# Design review: a minibinder for an actinomycete Fe2OG dioxygenase domain-containing protein

The starting design was a 66-residue minibinder with three helices and two strands, set against an Fe2OG dioxygenase domain-containing protein from Actinomycetes. All structures were generated by models, and binding effects were predicted from them rather than measured.

Target sequence: MIHISESLVLQTVESFLTPDELATLSKIMDADPQLADWAPRFEADVVTAPPQAQEILQQATARALPALRRAIPSLGYAAPWAYTVLTAGQRIATHVDGIPDPGAEHCRLGRIGVVLEEAESGGEFYVETTADDGIWSGQFVGEKENFLPGTPLTRSVPHAPGPDGSPHHSVPDWLAATDRTRWLADAGAGVAVAYGAQVIHGVRPVRGGRLRKFVTDLLT

Starting binder: MSEKQEKKAEKIKKLLKEYGIEVEVFDDDGELVIGILDSDPKKKSKYLEKIISLNIFKRIKKELEE

Structure prediction before any mutation:
Amino acid sequence: MIHISESLVLQTVESFLTPDELATLSKIMDADPQLADWAPRFEADVVTAPPQAQEILQQATARALPALRRAIPSLGYAAPWAYTVLTAGQRIATHVDGIPDPGAEHCRLGRIGVVLEEAESGGEFYVETTADDGIWSGQFVGEKENFLPGTPLTRSVPHAPGPDGSPHHSVPDWLAATDRTRWLADAGAGVAVAYGAQVIHGVRPVRGGRLRKFVTDLLT
Amino acid sequence: MSEKQEKKAEKIKKLLKEYGIEVEVFDDDGELVIGILDSDPKKKSKYLEKIISLNIFKRIKKELEE
């Protein structure tokens, strides 16, 4: 059975990418005619990683799986990796992914990200903690969904571009109203950070350079 | 940072010191931000995992509610 703690983890995977893998991924992305200088207009826009990058990332994921399963025992595999870029002024607004389909055969319990290229300044990944009940939806799951009975679910922040083509996501009023503490949780290039689906998180604005990263879902 | 956030920051620093964890606290555009003070990235990550762990998280939650 899935325990709530599996959706609330924070874990680093040191040396997730070897130096050679990191260098190879940089070459792949720099050589891609569509992605080398890609500057997404919308925060949190992603594209599927190119096939060659995908192979490297899946191999790294396979190496990390035993360590990830110590924190997320129900973890089965990672979805195909996506790629994103944040440039100056862009951020990922504070949000919580949630568990929108807890009864699914392959339930998302978390996500994992790895930095390809650090920003020159800004772009720090962060997580937040709160004692405020406002983050909980009032929904509970149990054995029907393969969860420990009485497991609570958070609300989810809808993932959408800003209205009228705005590049920014907004923080919903219910989340903005909670009393939260923000913890810097960023890691260097090639180090992965896995975080539970019910963990509040975001990325501070990039102030200089660009942040290039890969991310994917961690599924049962 | 508001007076409420400053009091919260002091409680957090004090609590984490009991666990041997040094932090910096700063205001970033009105948000209370906490960073773990250590030059070793592995130690920072390990401390953060402790903070998020169910036992430390429950204790921090209790202190902030008082």
């Amino acid at each position: 059975m899935i325990h709530i703690s599996e959706s609330l983890v924070l874990q680093t995977v040191e040396s997730f990418l070897t130096p050679d893998e990191l260098a190879t991924l940089s070459k792949i992305m720099d050589a891609d005619p569509q992605l080398a200088d890609w500057a997404p207009r919308f925060e949190a826009d992603v594209v599927t990683a190119p096939p060659q990058a995908q192979e490297i990332l899946q191999q790294a994921t396979a190496r990390a799986l035993p360590a990830l399963r110590r924190a997320i025992p129900s973890l089965g595999y990672a979805a195909p990796w996506a790629y994103t870029v944040l440039t100056a002024g862009q951020r990922i607004a504070t949000h919580v992914d949630g568990i929108p389909d807890p009864g699914a055969e392959h339930c998302r319990l978390g996500r994992i990200g790895v930095v390809l290229e650090e920003a020159e300044s800004g772009g720090e990944f962060y997580v937040e903690t709160t004692a405020d009940d406002g983050i909980w939806s009032g929904q509970f799951v149990g054995e029907k969904e393969n969860f420990l009975p009485g497991t609570p679910l958070t609300r989810s922040v809808p993932h959408a571009p800003g209205p009228d083509g705005s590049p920014h996501h907004s923080v919903p009023d219910w989340l903005a109203a909670t009393d939260r503490t923000r913890w810097l949780a960023d890691a260097g290039a090639g180090v992965a950070v896995a975080y539970g689906a019910q963990v509040i998180h975001g990325v501070r604005p990039v102030r200089g350079g660009r942040l290039r990263k890969f991310v994917t879902d961690l599924l049962t | 940072m508001s007076e409420k956030q400053e009091k919260k920051a002091e409680k957090i620093k004090k609590l984490l010191k009991e666990y041997g964890i040094e932090v910096e606290v700063f205001d970033d555009d009105g948000e209370l931000v906490i960073g773990i003070l250590d030059s070793d990235p592995k130690k920072k990550s390990k401390y953060l995992e402790k903070i998020i762990s169910l036992n430390i998280f429950k204790r921090i939650k209790k202190e902030l509610e008082e």

The binder's second strand ran alongside a target strand, with binder I34 making backbone hydrogen bonds to target R182 and L184. Binder L16, I34, L48 and I51 gathered around target W183. The second helix lay across target L10, Q11, T12 and E14, while the third reached target T129 and A131. Salt bridges joined binder K8 to target D179 and binder D28 to target R204.

Each step edited the best design so far, called the reference, and was compared with it. Edits always name binder residues.

## Step 1: I52P

I52P was flagged as probably far looser than the reference. The isoleucine, in the second helix, had rested against target L10, and the proline variant could not be placed with confidence. Proline lacks the backbone NH that a helix needs, so it may have distorted this part of the binding face. The edit was dropped.

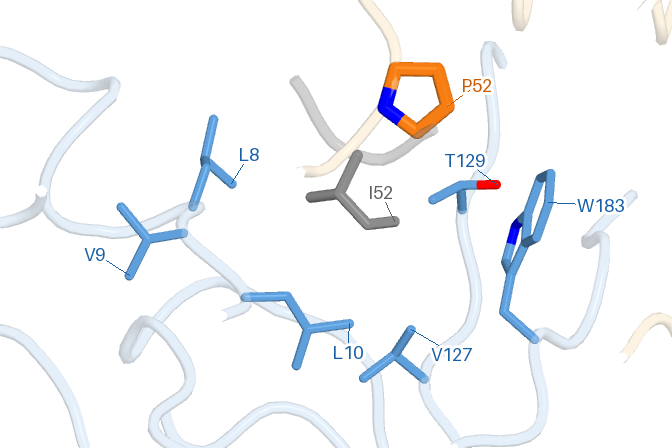
I52P near target L10, V127, T129 and W183, with the old side chain gray, the new one orange and target residues blue. Here and below, any dashes link polar atoms that lie close in one sampled model; the description keeps to bonds found in a majority of the models.

## Step 2: G35R and I52F

For predicted binding, G35R with I52F was beneficial, and the pair became the reference. Phenylalanine kept the contact with target L10 and extended to V127 and T129, suggesting room for a larger hydrophobic group. On the second strand, arginine lay against target L184, which glycine had only grazed, although it also brought a positive charge near target R204. Neither edit could be credited alone.

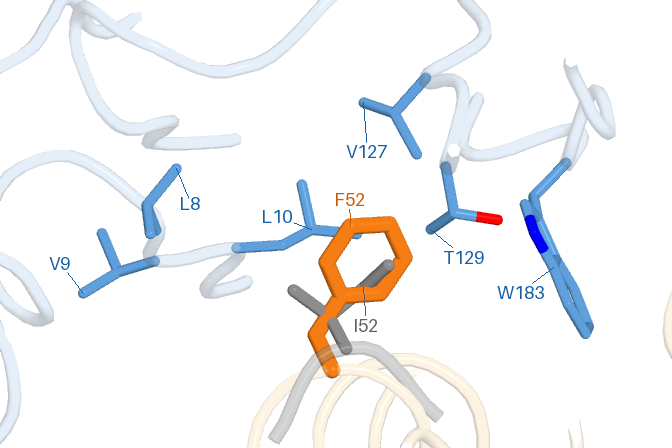
I52F beside target L10, V127, T129 and W183.

## Step 3: F26Y

With F26Y, modelled binding suffered badly. This first-strand ring had leaned on target R204, and tyrosine hydrogen-bonded to it instead. Binder K44 gained a salt bridge to target D186, but binder D28 lost its bridge to target R182, L48 left target W183, and K8 lost its bond to the target R180 backbone. Accommodating the hydroxyl may have shifted the binder at too high a cost. F26 stayed.

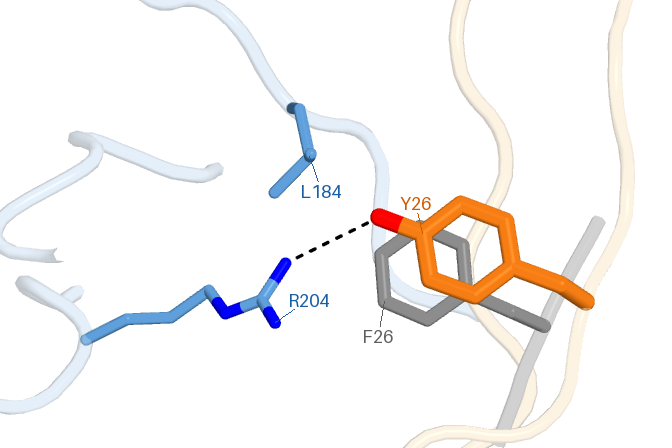
F26Y with target L184 and R204.

## Step 4: V33A

V33A came out as probably tighter than the reference and was carried forward. On the second strand, valine had touched target R182 and L184, whereas alanine touched only R182. Binder D28 settled against target R182 and R204, K44 paired with target D186, and E31 no longer sat near the like-charged target E128. The smaller side chain plausibly let its neighbors fit better.

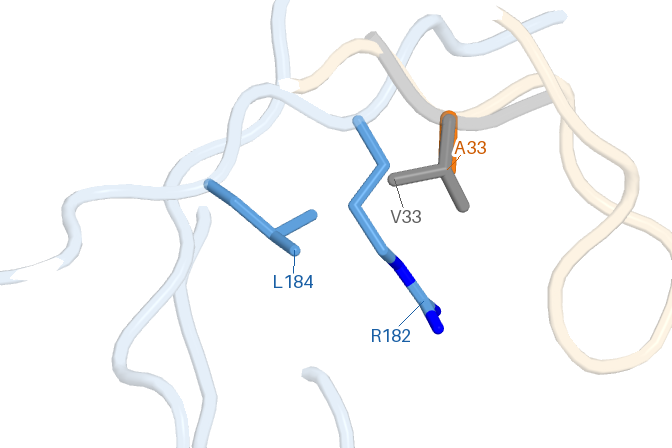
V33A next to target R182 and L184.

## Step 5: L32Q and L48F

L32Q together with L48F was predicted to be detrimental, and both were discarded. Glutamine preserved the second strand's backbone bond to target R182. In the second helix, phenylalanine added target V127, W183 and L184 to leucine's contacts with L10 and A185. However, binder K4 and K8 lost their salt bridges to target D179. The bulky ring may have displaced the binder, though the glutamine could also have been responsible.

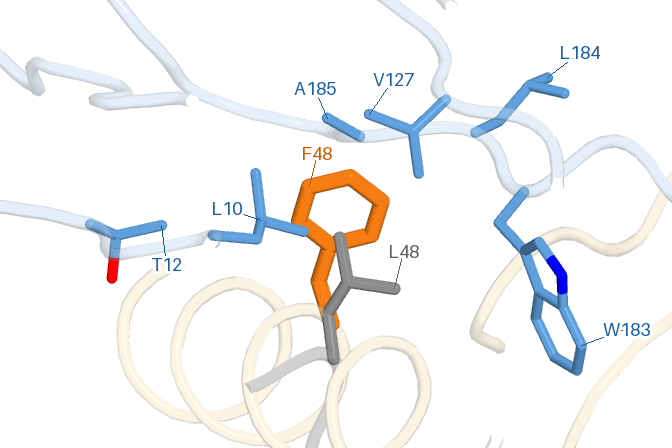
L48F among target L10, V127, W183, L184 and A185.

## Step 6: I12L

On I12L, computed binding was essentially unaffected. In the first helix, isoleucine had skimmed target T181 and W183. Leucine met W183 more fully, while binder K8 lost its bond to the target R180 backbone. These small changes may have cancelled, and the reference stood.

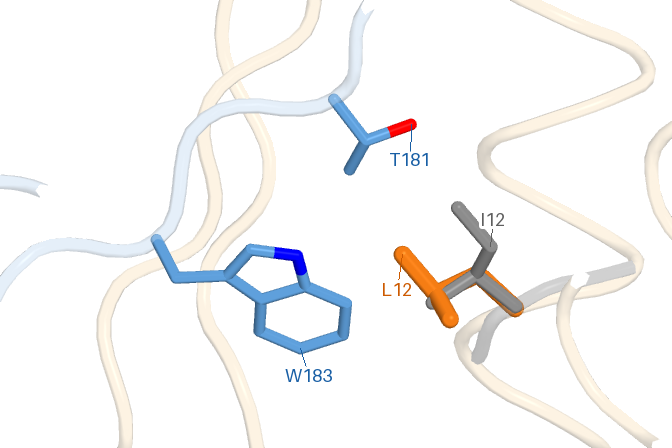
I12L near target T181 and W183.

## Step 7: S45R

S45R was flagged as probably tighter and became the reference. Serine, in the second helix, had touched target T12 and hydrogen-bonded to E14. Arginine kept T12, formed a salt bridge with E14, and reached target V191 and the backbone of D186. Its length and branched, charged tip seemed well suited to linking these two stretches of the target, even though binder R35 lost a salt bridge to target E124.

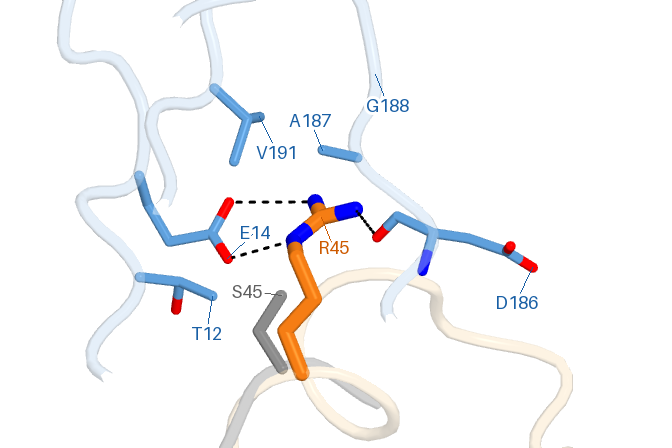
S45R with target T12, E14, D186 and V191.

## Step 8: K8R

For predicted binding, K8R was neutral, and it was not kept. Arginine reproduced this first-helix lysine's salt bridge to target D179 and its hydrogen bonds to T181 and the R180 backbone. Binder L32 gained contact with target T181, while K44 and R45 lost polar links to target D186. The larger charged group offered no evident advantage.

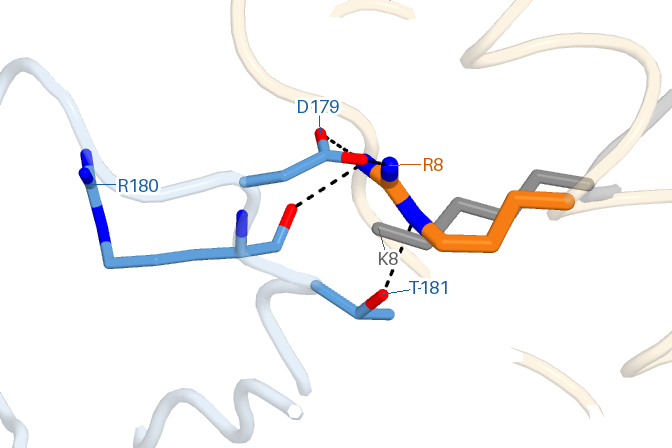
K8R beside target D179, R180 and T181.

## Step 9: R45K

With R45K, modelled binding suffered, so arginine remained. Lysine still touched target T12 and E14, but lacked the E14 salt bridge, the D186 backbone bond and the V191 contact. Positive charge alone was apparently insufficient: the site seemed to need arginine's reach and its ability to donate hydrogen bonds in several directions.

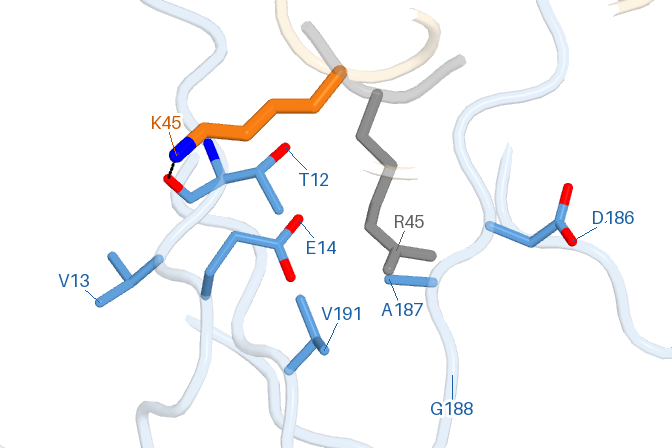
R45K with target T12, E14, D186 and V191.

## Step 10: K8T

K8T was probably indistinguishable from the reference in predicted binding, and was not adopted. Threonine gave up lysine's polar links to target D179, R180 and T181, and merely brushed T181. Binder L32 gained target T181, and I60 lost target W183. Taken with K8R, this suggested that position 8 contributed little, perhaps because water competes for such charged contacts.

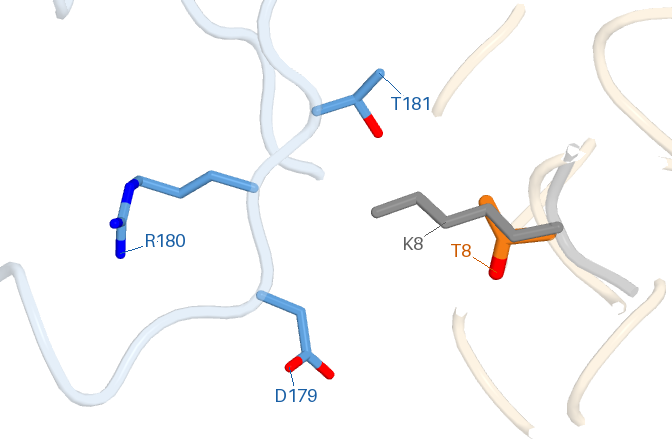
K8T beside target D179, R180 and T181.

## Step 11: K42Y and I60Y

The combination of K42Y and I60Y was neutral for predicted binding. In the second helix, tyrosine lay against target E14 as lysine had. In the third, Y60 gave up isoleucine's contact with target W183 and only grazed T129. Neither ring appeared to find a useful new surface, and neither was retained.

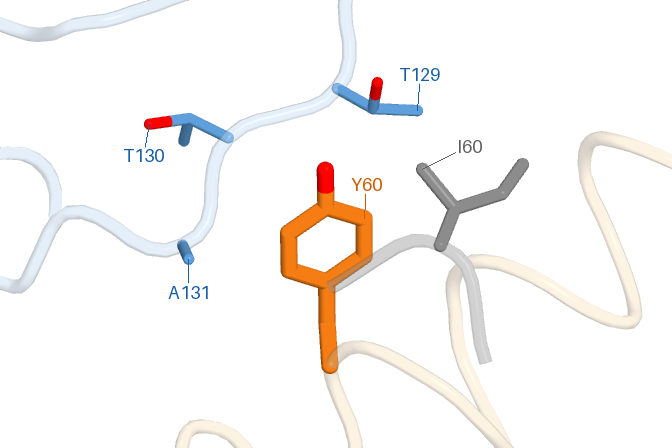
I60Y near target T129, T130 and A131, with the old binder laid onto the new pose.

## Step 12: K44R and E49L

Under K44R and E49L, both in the second helix, computed binding was about the same. Arginine maintained the salt bridge to target D186. Leucine lost glutamate's hydrogen bonds to target T12, but stayed against Q11 and T12 and added L10. Hydrophobic contact may have compensated for the lost bonds. The reference was unchanged.

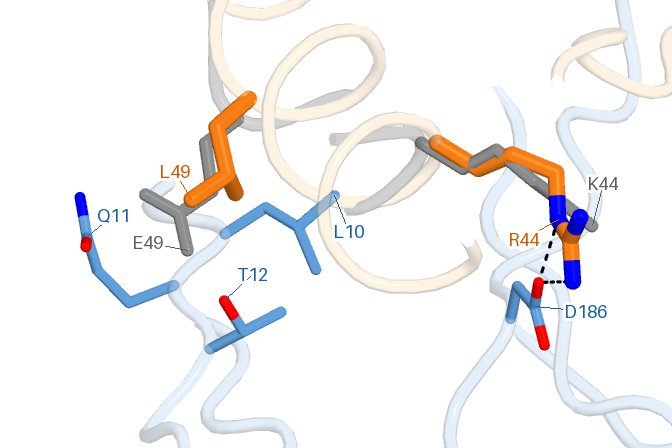
E49L and K44R with target L10, Q11, T12 and D186.

## Step 13: E49N and F57W

E49N with F57W was flagged as probably level with the reference, and was set aside. Asparagine kept the hydrogen bonds to target T12 but made less close contact with Q11 and T12. In the third helix, tryptophan met target T129 as phenylalanine had. Binder F26, L48 and K61 lost contact with target R204, W183 and A131, respectively, at no apparent net cost.

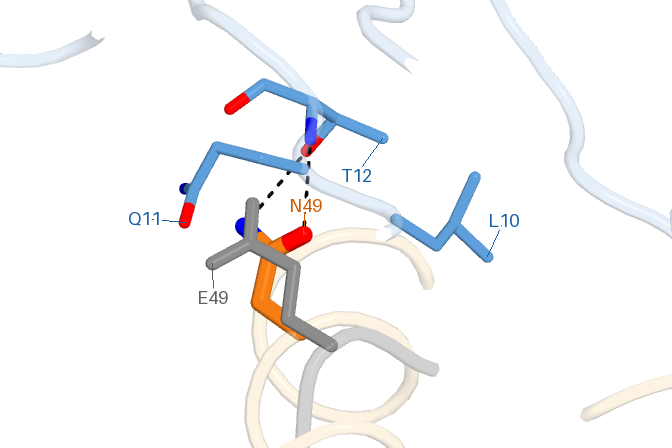
E49N alongside target L10, Q11 and T12.

## Step 14: I12L and R45K

For predicted binding, I12L with R45K was strongly detrimental, and the pair was dropped. Lysine again lost arginine's polar links to target E14 and D186 and its reach to V191, while leucine only skimmed target T181. Binder K42, K44 and L48 also lost links to target E14, D186 and W183, respectively. Step 9 pointed to R45K as the likelier cause, but the contacts did not fully explain the larger penalty.

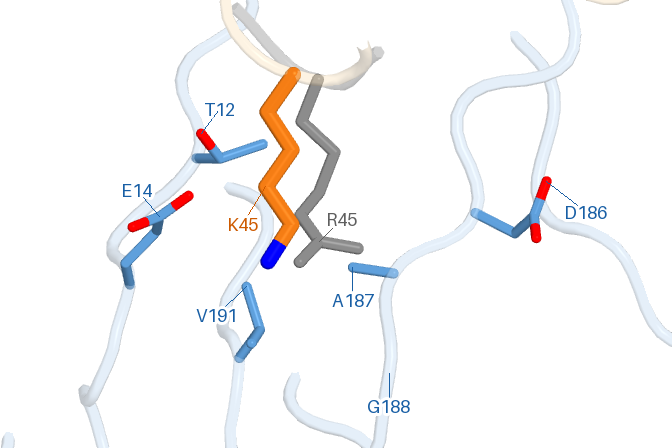
R45K near target T12, E14, D186 and V191.

## Step 15: E49D and K61H

With E49D and K61H, modelled binding improved, and the pair became the reference. The shorter aspartate kept glutamate's contacts and added a hydrogen bond to target Q11. In the third helix, lysine had touched only target A131, whereas histidine lay along T129, T130 and A131 and hydrogen-bonded to T129. Binder F57 also reached target W183, and K44 drew against target D186, while K8 lost its bond to target T181. Compact polar groups plausibly suited both patches, but their contributions were not separated.

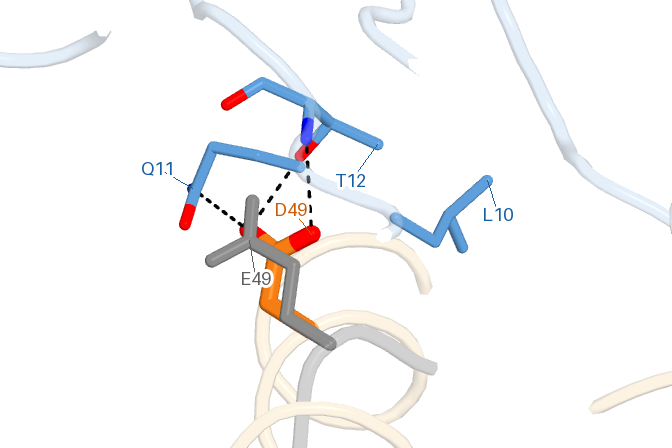
E49D alongside target L10, Q11 and T12.

## Step 16: L16Q and L48I

L16Q with L48I was flagged as probably much looser than the reference, and both were discarded. In the first helix, glutamine lost leucine's hold on target W183 and found no steady partner. Isoleucine at 48 kept target A185 but lost L10. Binder K44 and R45 also loosened their grip on target D186, and gains elsewhere, including a salt bridge from binder K4 to target D179, did not compensate. Thinner hydrophobic cover was a likely cause, though either edit could have dominated.

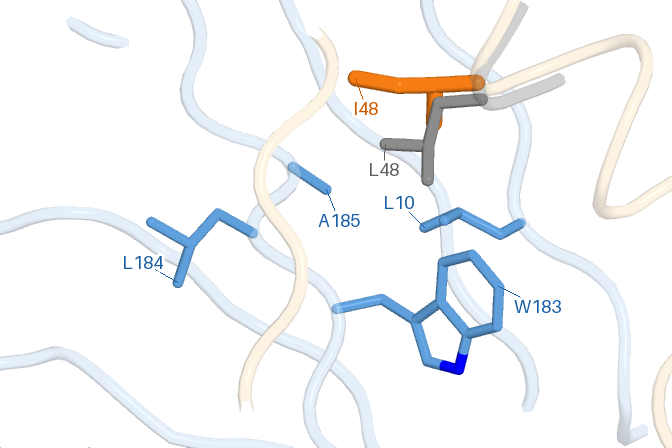
L48I among target L10, W183, L184 and A185.

## The resulting design

The best design came from step 15 and carried V33A, G35R, S45R, E49D, I52F and K61H. Its interface was modelled with confidence, and its predicted binding was far better than the start's.

Final binder: MSEKQEKKAEKIKKLLKEYGIEVEVFDDDGELAIRILDSDPKKKRKYLDKIFSLNIFKRIHKELEE

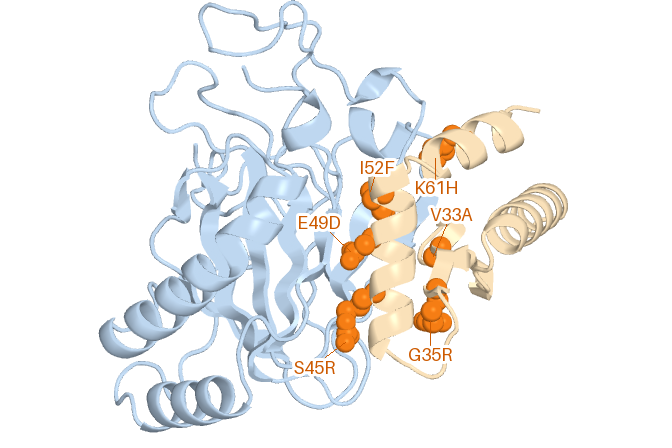
The final complex, with the target pale blue, the binder pale orange and side chains that differ from the start as orange spheres.

## What this target wants from a binder

The predictions favored strand pairing between binder positions 32 and 34 and target R182 and L184, with a small side chain at 33 and an acidic D28 facing target R182 and R204. Beside this, binder L16, I34, L48, I51, F52, F57 and I60 formed a hydrophobic face over target W183 and L10. R35 arrived with F52, so their separate worth remained unknown.

Among polar positions, the clearest predicted preference was for arginine at binder 45, spanning target E14 and the D186 backbone. Aspartate at 49, facing target Q11 and T12, and histidine at 61, facing target T129 to A131, were favored as a pair. Binder position 8 tolerated both arginine and threonine.

The predictions argued against proline at binder 52, tyrosine at 26 and lysine at 45. They also favored keeping the leucines at 16, 32 and 48, although these were only replaced in pairs. Added contacts did not guarantee better predicted binding, particularly when the rest of the interface loosened around them.